The starting design is a 77-residue minibinder that rests its strands and a helix against a largely loop-built surface of its target, the cysteine-rich CPCC protein from Bacillales (possibly a single domain of it). All structures and binding outcomes here are computational estimates, and none has been measured.

Target sequence: MICCGTNELRVEADIGADPIWCNSCLMNLNLEDIAISKSLKQEMMDWVQQYGGWIDWKNEGQWVPNGLELERLHNEHGERLTEKVKQELGPKYKVVFSKSAYGWTP

Starting design: NYRLLSGWRLLKKITMKVGNKVVRFDLYVYEDTFAVVAYLVDKNGEVDESTGEEAYLDTIDEVKDYIWEFKDEYDNQ

Predicted structure:
Amino acid sequence: MICCGTNELRVEADIGADPIWCNSCLMNLNLEDIAISKSLKQEMMDWVQQYGGWIDWKNEGQWVPNGLELERLHNEHGERLTEKVKQELGPKYKVVFSKSAYGWTP
Amino acid sequence: NYRLLSGWRLLKKITMKVGNKVVRFDLYVYEDTFAVVAYLVDKNGEVDESTGEEAYLDTIDEVKDYIWEFKDEYDNQ
């Protein structure tokens, strides 16, 4: 069920969250409810599992070695996945990509 | 609100729909341990702090697993 009576979705990674959100109220949605292929769902779940791999969570949120590049690559992958979601859902859906900014804050 | 989490640093607050409920996960770290606290969120969007369920975990991957298992438990009704 689409939240808030809109077809506006956000692709965004976060800890333990399905990578699909309502873009109106920012509620985390269940990816199983989204009408996209099983293979794309699996790609998105694999992608979200990598979230935060550039952050040293126990050391003041500092970067791991090469963390900036790792985060950039993760975001580029997320952009490609977002385009696939747009293609599979068709033009009645508005799908945007958003990267999480939390991991950059010391 | 600080009694459980005194000395713990809040890393994230994540609000999710879990089955027919809304749950807020608060993620903390202290030394070598993460803490995840899951709260129910009422119909008005207010967190019921008395519903807090706590888990203590050693790695961020275990935190991710805990949250996914929490969600699966609710989906099984």

On the binder's first strand, K12 forms a salt bridge with target D14, and M16 lies against target G16, A17 and N28. Binder L11, F34 and I60 gather around target W57, while binder V29, D32 and D58 meet target K58. From the helix, K64 hydrogen bonds to the target backbone at Q49 and Y51, and K71 pairs with target D18. Each variant is made from, and compared with, the best design so far, called the parent.

In the L11I, K12R and K71E variant, the predicted interaction with the target is weakened. No reliable pose emerges, so only the old contacts offer clues. Binder L11 touches target W57 in the parent, and the lysines pair with target D14 and D18. A glutamate facing that D18 is a plausible source of repulsion, but the replacements cannot be judged separately here. The starting design remains the parent.

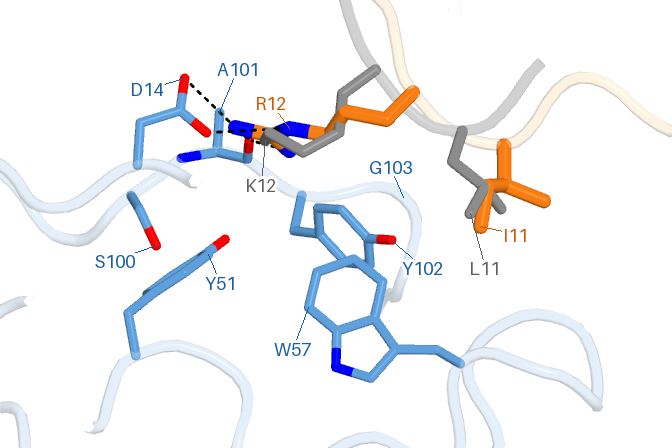
K12R and L11I, with old side chains in gray, new ones in orange, and target residues including D14, Y51 and W57 in blue. Dashes in these pictures mark polar contacts in a single prediction; the discussion ignores those that don't recur across predictions.

Here is the call for V29L: predicted binding is about flat. This second-strand position leans on target K58 as either valine or leucine, so the extra carbon finds no new partner. Elsewhere, binder I14 loses touch with target D14. The replacement is not kept.

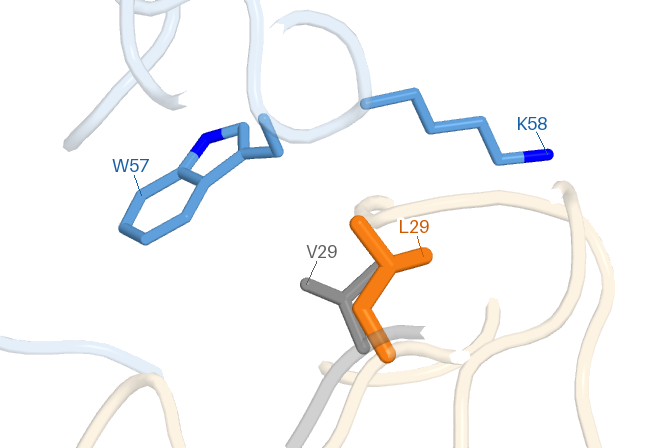
V29L beside target W57 and K58.

For the G7L, K12R and E31V variant, binding to the target is expected to improve. Binder R12 keeps the salt bridge to target D14 and the contact with target W57, and trades packing against target I15 for a hydrogen bond to target Y51. Arginine's broad guanidinium group can serve several polar partners at once, which makes it a plausible contributor. In the binder's loops, position 7 has no lasting target contact and position 31 only grazes target K58, both before and after. No single replacement is isolated, and all three pass into the new parent.

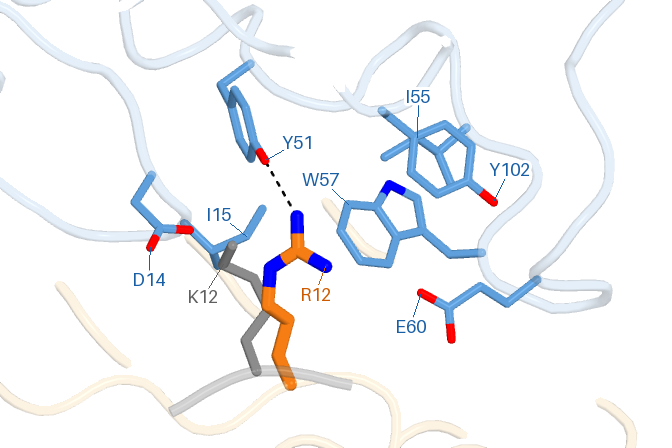
K12R among target D14, I15, Y51 and W57.

What happens to predicted binding with K71E is that it goes down sharply. In the parent, this helix lysine donates a hydrogen bond to the backbone of target G16 and pairs with target D18, whereas the variant cannot be placed with confidence. Glutamate cannot donate that bond and would bring a negative charge up to an aspartate, which probably explains the loss. The lysine stays.

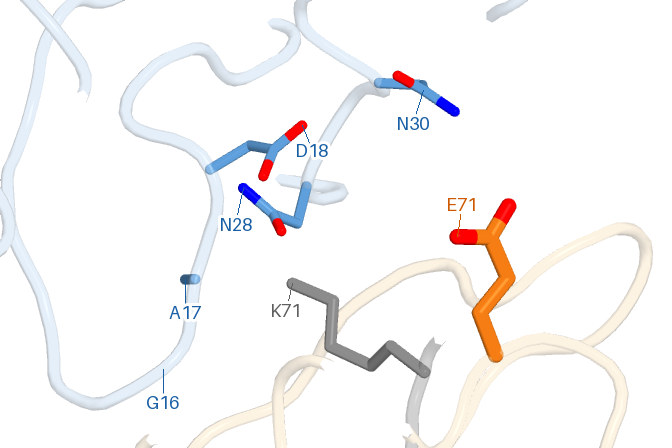
K71E near target G16, A17 and D18.

With L10M in place, the binder is predicted to roughly match the parent. Although position 10 lies on the first strand between residues that reach the target, neither leucine nor methionine makes a consistent contact there. The parent is unchanged.

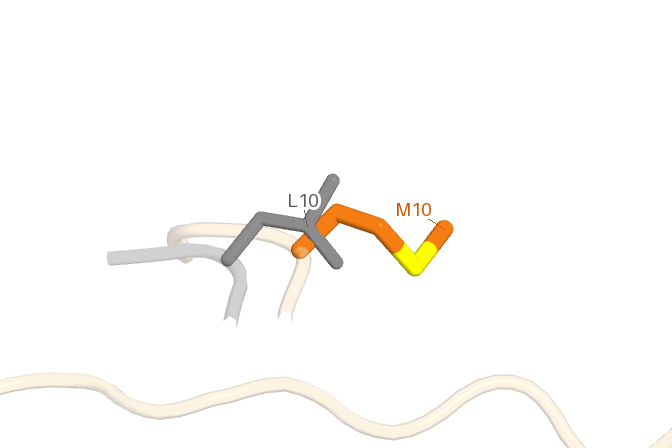
L10M, with no target residue near enough to be drawn.

Within the binder, the R12V, F34E and D58E replacements greatly decrease its predicted affinity for the target. The variant has no dependable pose. Valine cannot reproduce the polar bonds from binder R12 to target D14 and Y51, and glutamate at 34 puts a charge where a ring lay against target W57 and K58. Binder D58 also has a backbone hydrogen bond with target K58 in the parent. Any of these changes could contribute, and none is kept.

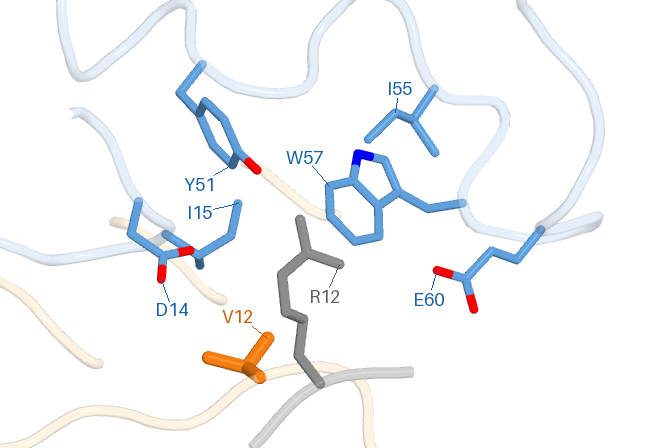
R12V, with the variant laid onto the parent's pose, near target D14, Y51 and W57.

In the F34I variant, the modelled interaction with the target is about preserved. Isoleucine on the third strand still meets target W57 but no longer reaches target K58, and the pose shifts. Binder T15 and K17 pick up target L26, binder M16 moves from target G16 and A17 to target W21, and binder R12 leaves target W57. The gains may offset the losses. The parent retains phenylalanine.

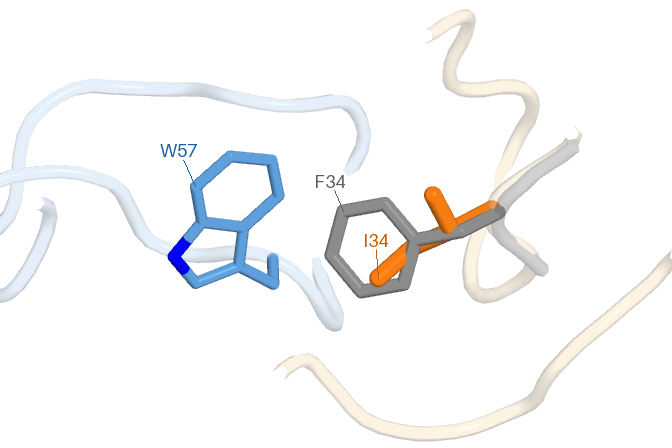
F34I beside target W57, with the old binder laid onto the new pose.

The call for T15R with W68R is that predicted binding is up by a large margin. On the first strand, T15 has no stable target contact, whereas R15 lies along target M27 and makes a backbone-to-backbone hydrogen bond with target N28. On the helix, W68 covers target G16, A17, D18 and M45, and R68 exchanges that packing for a salt bridge with target D18.

Neighbouring contacts adjust too. Binder R12 now also packs against target D14, binder I14 turns from target I15 to W21, and binder L27 takes up target I15. A better-seated strand and a charge that complements the aspartate may both help, though their shares are unknown. Both arginines enter the new parent.

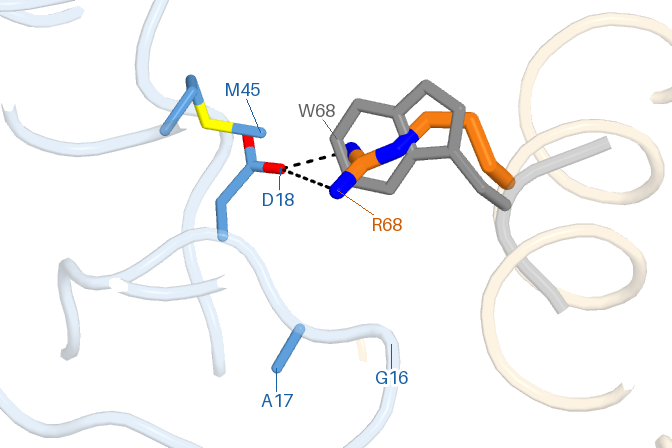
W68R with target G16, A17, D18 and M45.

For the D65T variant, computed binding persists essentially unchanged. This helix position has no regular partner on the target with either side chain, which may be why removing its charge matters so little. The replacement is set aside.

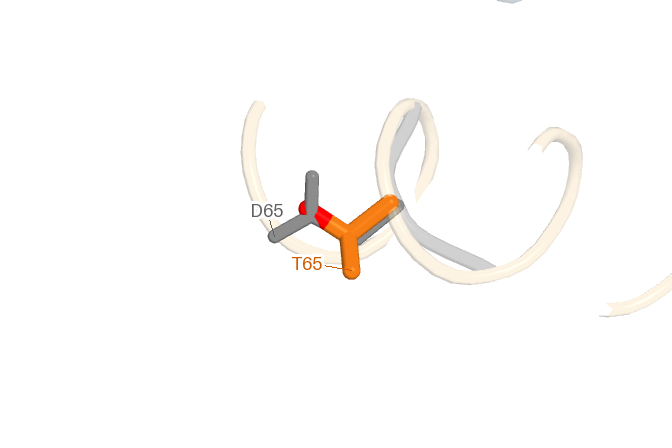
D65T, with no target residue within drawing distance.

What happens with V29L on the present parent is that predicted binding goes down. Leucine still contacts target K58, but binder L27, nearby on the same strand, loses its hold on target I15. That contact arrived with the arginines at 15 and 68, which may explain why the same replacement was neutral earlier. Valine is retained.

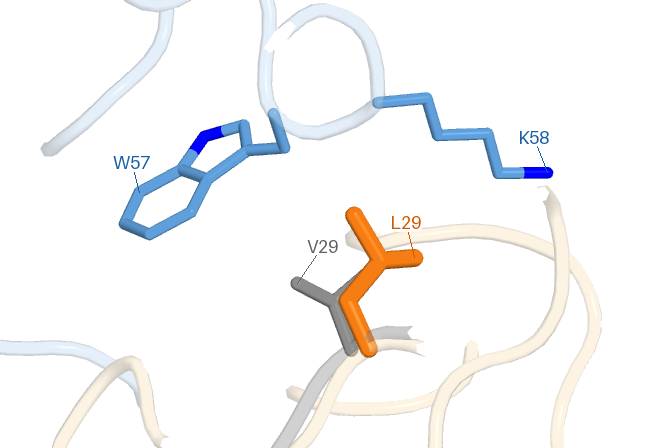
V29L next to target W57 and K58.

With R15E and F34Y in place, the binder is predicted to fall far short of the parent. Binder E15 only brushes target W21 and N28, giving up arginine's packing against target M27 and its backbone bond to target N28. The packing recently gained by binder R12, I14 and L27 also disappears. Tyrosine at 34 keeps the ring's contacts with target W57 and K58, so position 15 is the likelier cause, although it is not tested alone. Neither replacement is kept.

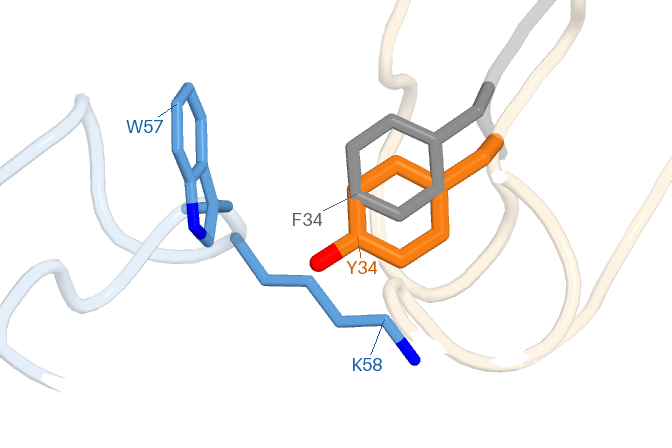
F34Y against target W57 and K58.

Within the binder, M16L greatly decreases the expected affinity for the target. Leucine keeps target A17 and N28 but loses target G16. Along the same strand, binder R12 stops packing against target D14 and W57, and binder I14 swings from target W21 back to I15. Both side chains are hydrophobic, so shape is the likely issue: flexible, unbranched methionine may fit against this loop in a way that branched leucine cannot. Methionine stays.

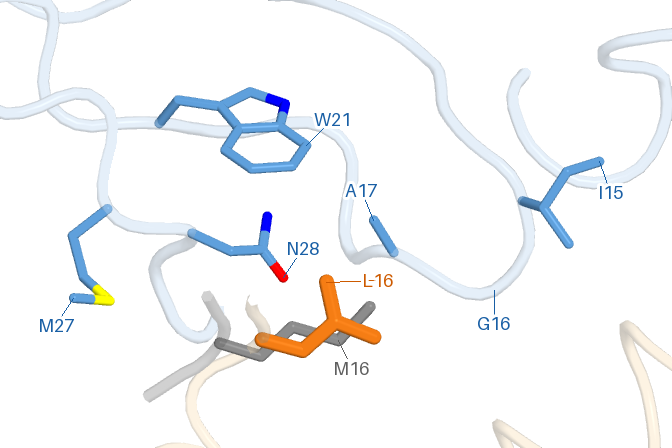
M16L among target G16, A17, W21 and N28.

In the R9K, L11F and V31W variant, the predicted interaction is much weakened. Binder R9 hydrogen bonds to the backbone of target W57 and rests on target E60, while the shorter lysine holds neither. Binder F11 still meets target W57, and binder W31 merely skims it. Binder K17 also loses its backbone bond to target N28, and binder R12 and V29 lose packing. Lost reach and added bulk may both unsettle the strand, and the parent stands.

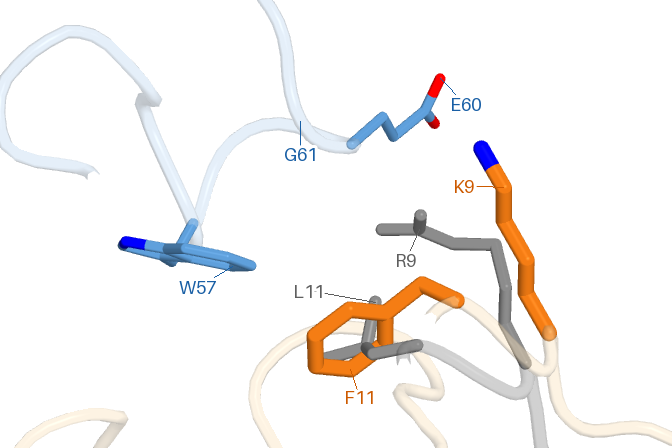
R9K and L11F near target W57, E60 and G61.

Here is the call for R15Q, F34R and K71E: predicted binding is far down. No trustworthy pose is available to show new contacts. K71E was very damaging alone on an earlier parent and could be enough here. In addition, arginine at 34 would put a positive charge near target K58, and glutamine at 15 might not retain the packing against target M27. All are discarded.

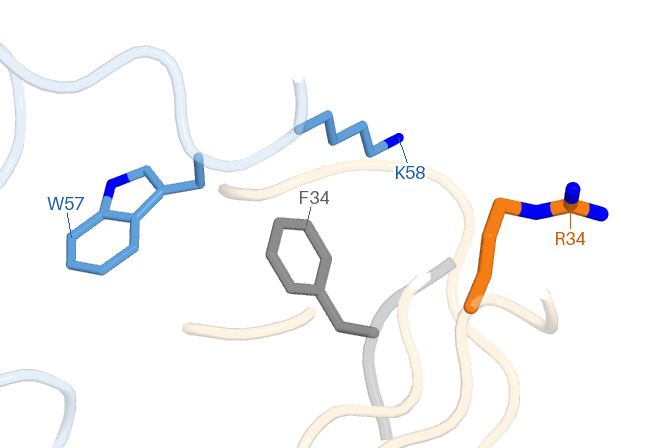
F34R, with the variant laid onto the parent's pose, beside target W57 and K58.

For the I60V variant, binding to the target is expected to deteriorate. This helix residue touches target I15 and W57 in both forms, so the contacts alone do not explain the drop. Valine is a carbon smaller and may fill the space between those hydrophobic side chains less snugly. Isoleucine is kept.

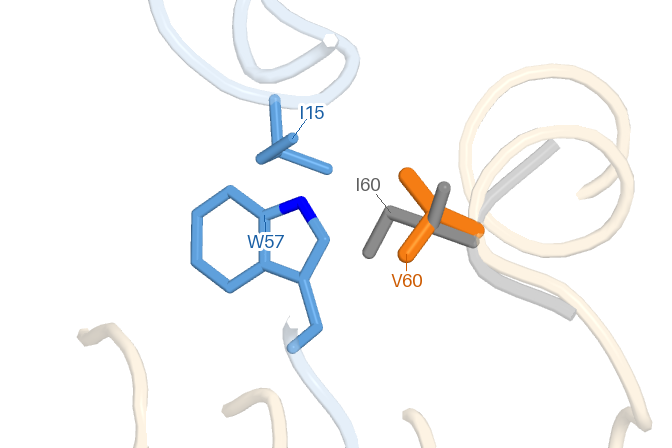
I60V with target I15 and W57.

With K17R, V29T and D32E, modelled binding goes down steeply. Binder R17 still lies on target M27 but lacks the backbone-to-backbone bond that the parent's K17 makes with target N28. The more polar T29 leaves target K58 and scarcely reaches target W57, while binder E32 keeps the backbone bond with target K58 and adds packing there. Binder R12, L27 and K64 lose contacts with target W57, I15 and Y51, respectively. The damage is too widespread to assign to one replacement, and the parent is retained.

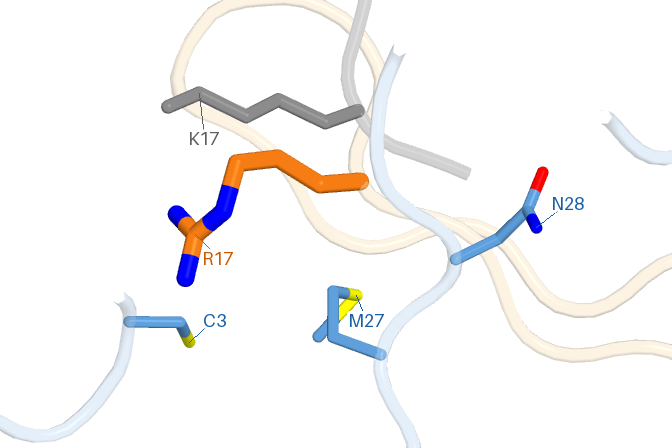
K17R near target C3, M27 and N28.

With V29W, I60D and K64H in place, the binder is predicted to underperform the parent badly. Its placement is uncertain, so the reasons are inferred from the parent. Aspartate at 60 would press a charge against target I15 and W57. Histidine at 64 probably lacks lysine's reach to the target backbone at Q49 and Y51, and tryptophan at 29 may crowd target K58. None goes forward.

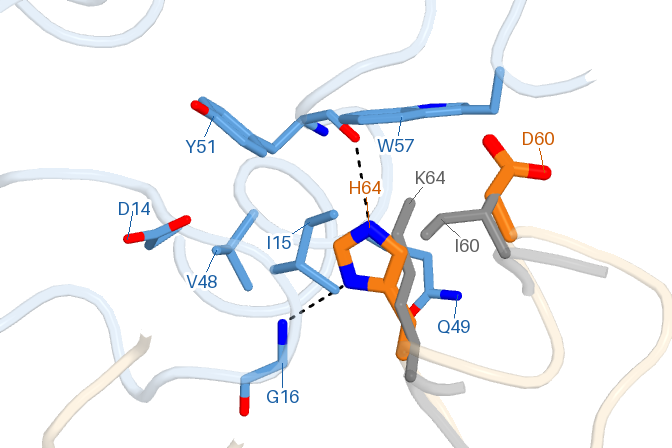
K64H and I60D among target I15, Q49, Y51 and W57.

Within the binder, V22A increases the predicted affinity for the target. Valine at this second-strand position touches target M27, and alanine keeps that contact while adding target I2. The smaller side chain may let the target's N-terminus come closer. Binder K71 loses its salt bridge with target D18, which suggests that this pairing is dispensable when binder R68 engages the same aspartate. This variant becomes the parent.

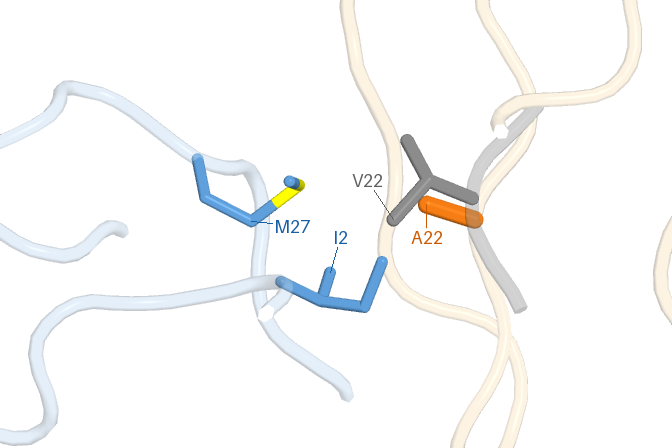
V22A beside target I2 and M27.

In the V29L and Y30V variant, the computed interaction with the target is weakened. Binder position 29 still contacts target K58, and position 30 has no settled contact either way. Binder K71 regains its salt bridge, but binder R9 and L11 lose their contacts with target W57, and binder R12 stops packing against target D14. The decline resembles that of V29L alone on the previous parent, though Y30V may contribute. Neither is kept.

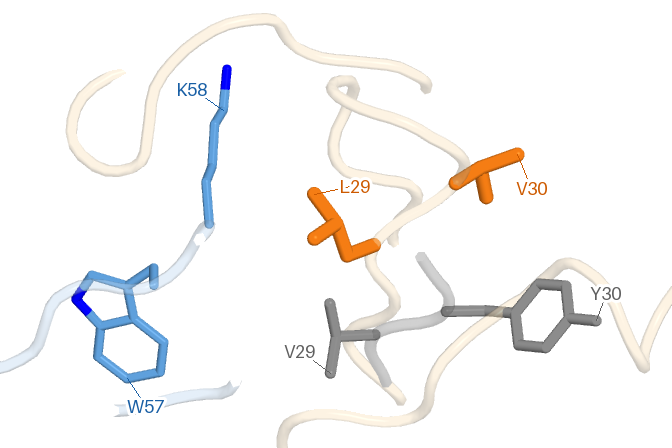
V29L and Y30V near target W57 and K58.

The best design overall carries G7L, K12R, T15R, V22A, E31V and W68R. It has a confidently modelled interface and is predicted to bind far better than the starting design.

Final design: NYRLLSLWRLLRKIRMKVGNKAVRFDLYVYVDTFAVVAYLVDKNGEVDESTGEEAYLDTIDEVKDYIREFKDEYDNQ

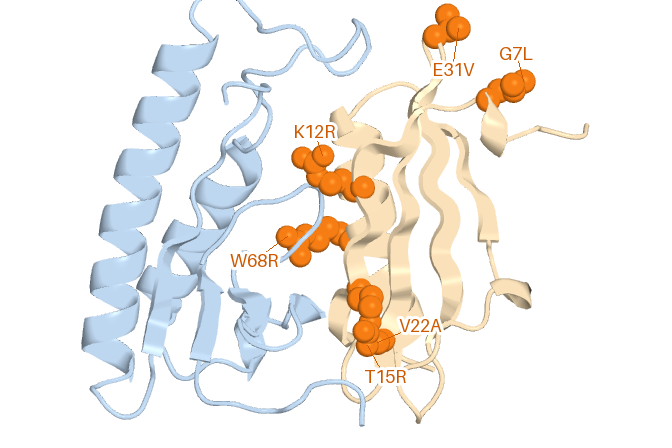
The whole final complex, with the target in pale blue, the binder in pale orange, and side chains that differ from the start as orange spheres.

For this target, the predictions favor a binder whose first strand lies closely along target M27 and N28, with backbone hydrogen bonds from binder R15 and K17. They prefer flexible methionine to leucine at binder position 16, and a small alanine at 22, next to target I2. Long, positively charged side chains suit the target's aspartates and backbone carbonyls: binder R12 at target D14 and Y51, binder R68 and K71 at the target's G16 to D18 loop, binder K64 at target Q49 and Y51, and binder R9 at target W57. The support for the introduced arginines comes from combined replacements.

Around target I15, W57 and K58, the predictions favor well-fitted hydrophobic residues, with isoleucine at binder position 60, valine at 29, and phenylalanine at 34, where isoleucine is also tolerated in an earlier parent. They argue against glutamate at 71, shrinking position 60 to valine, and enlarging position 29 once binder L27 packs against the target. Acidic residues at binder positions 15, 34 and 60 also look unfavorable, though each appears only alongside other replacements. The single replacements at binder positions 10 and 65, which make no lasting target contact, leave predicted binding about where it was.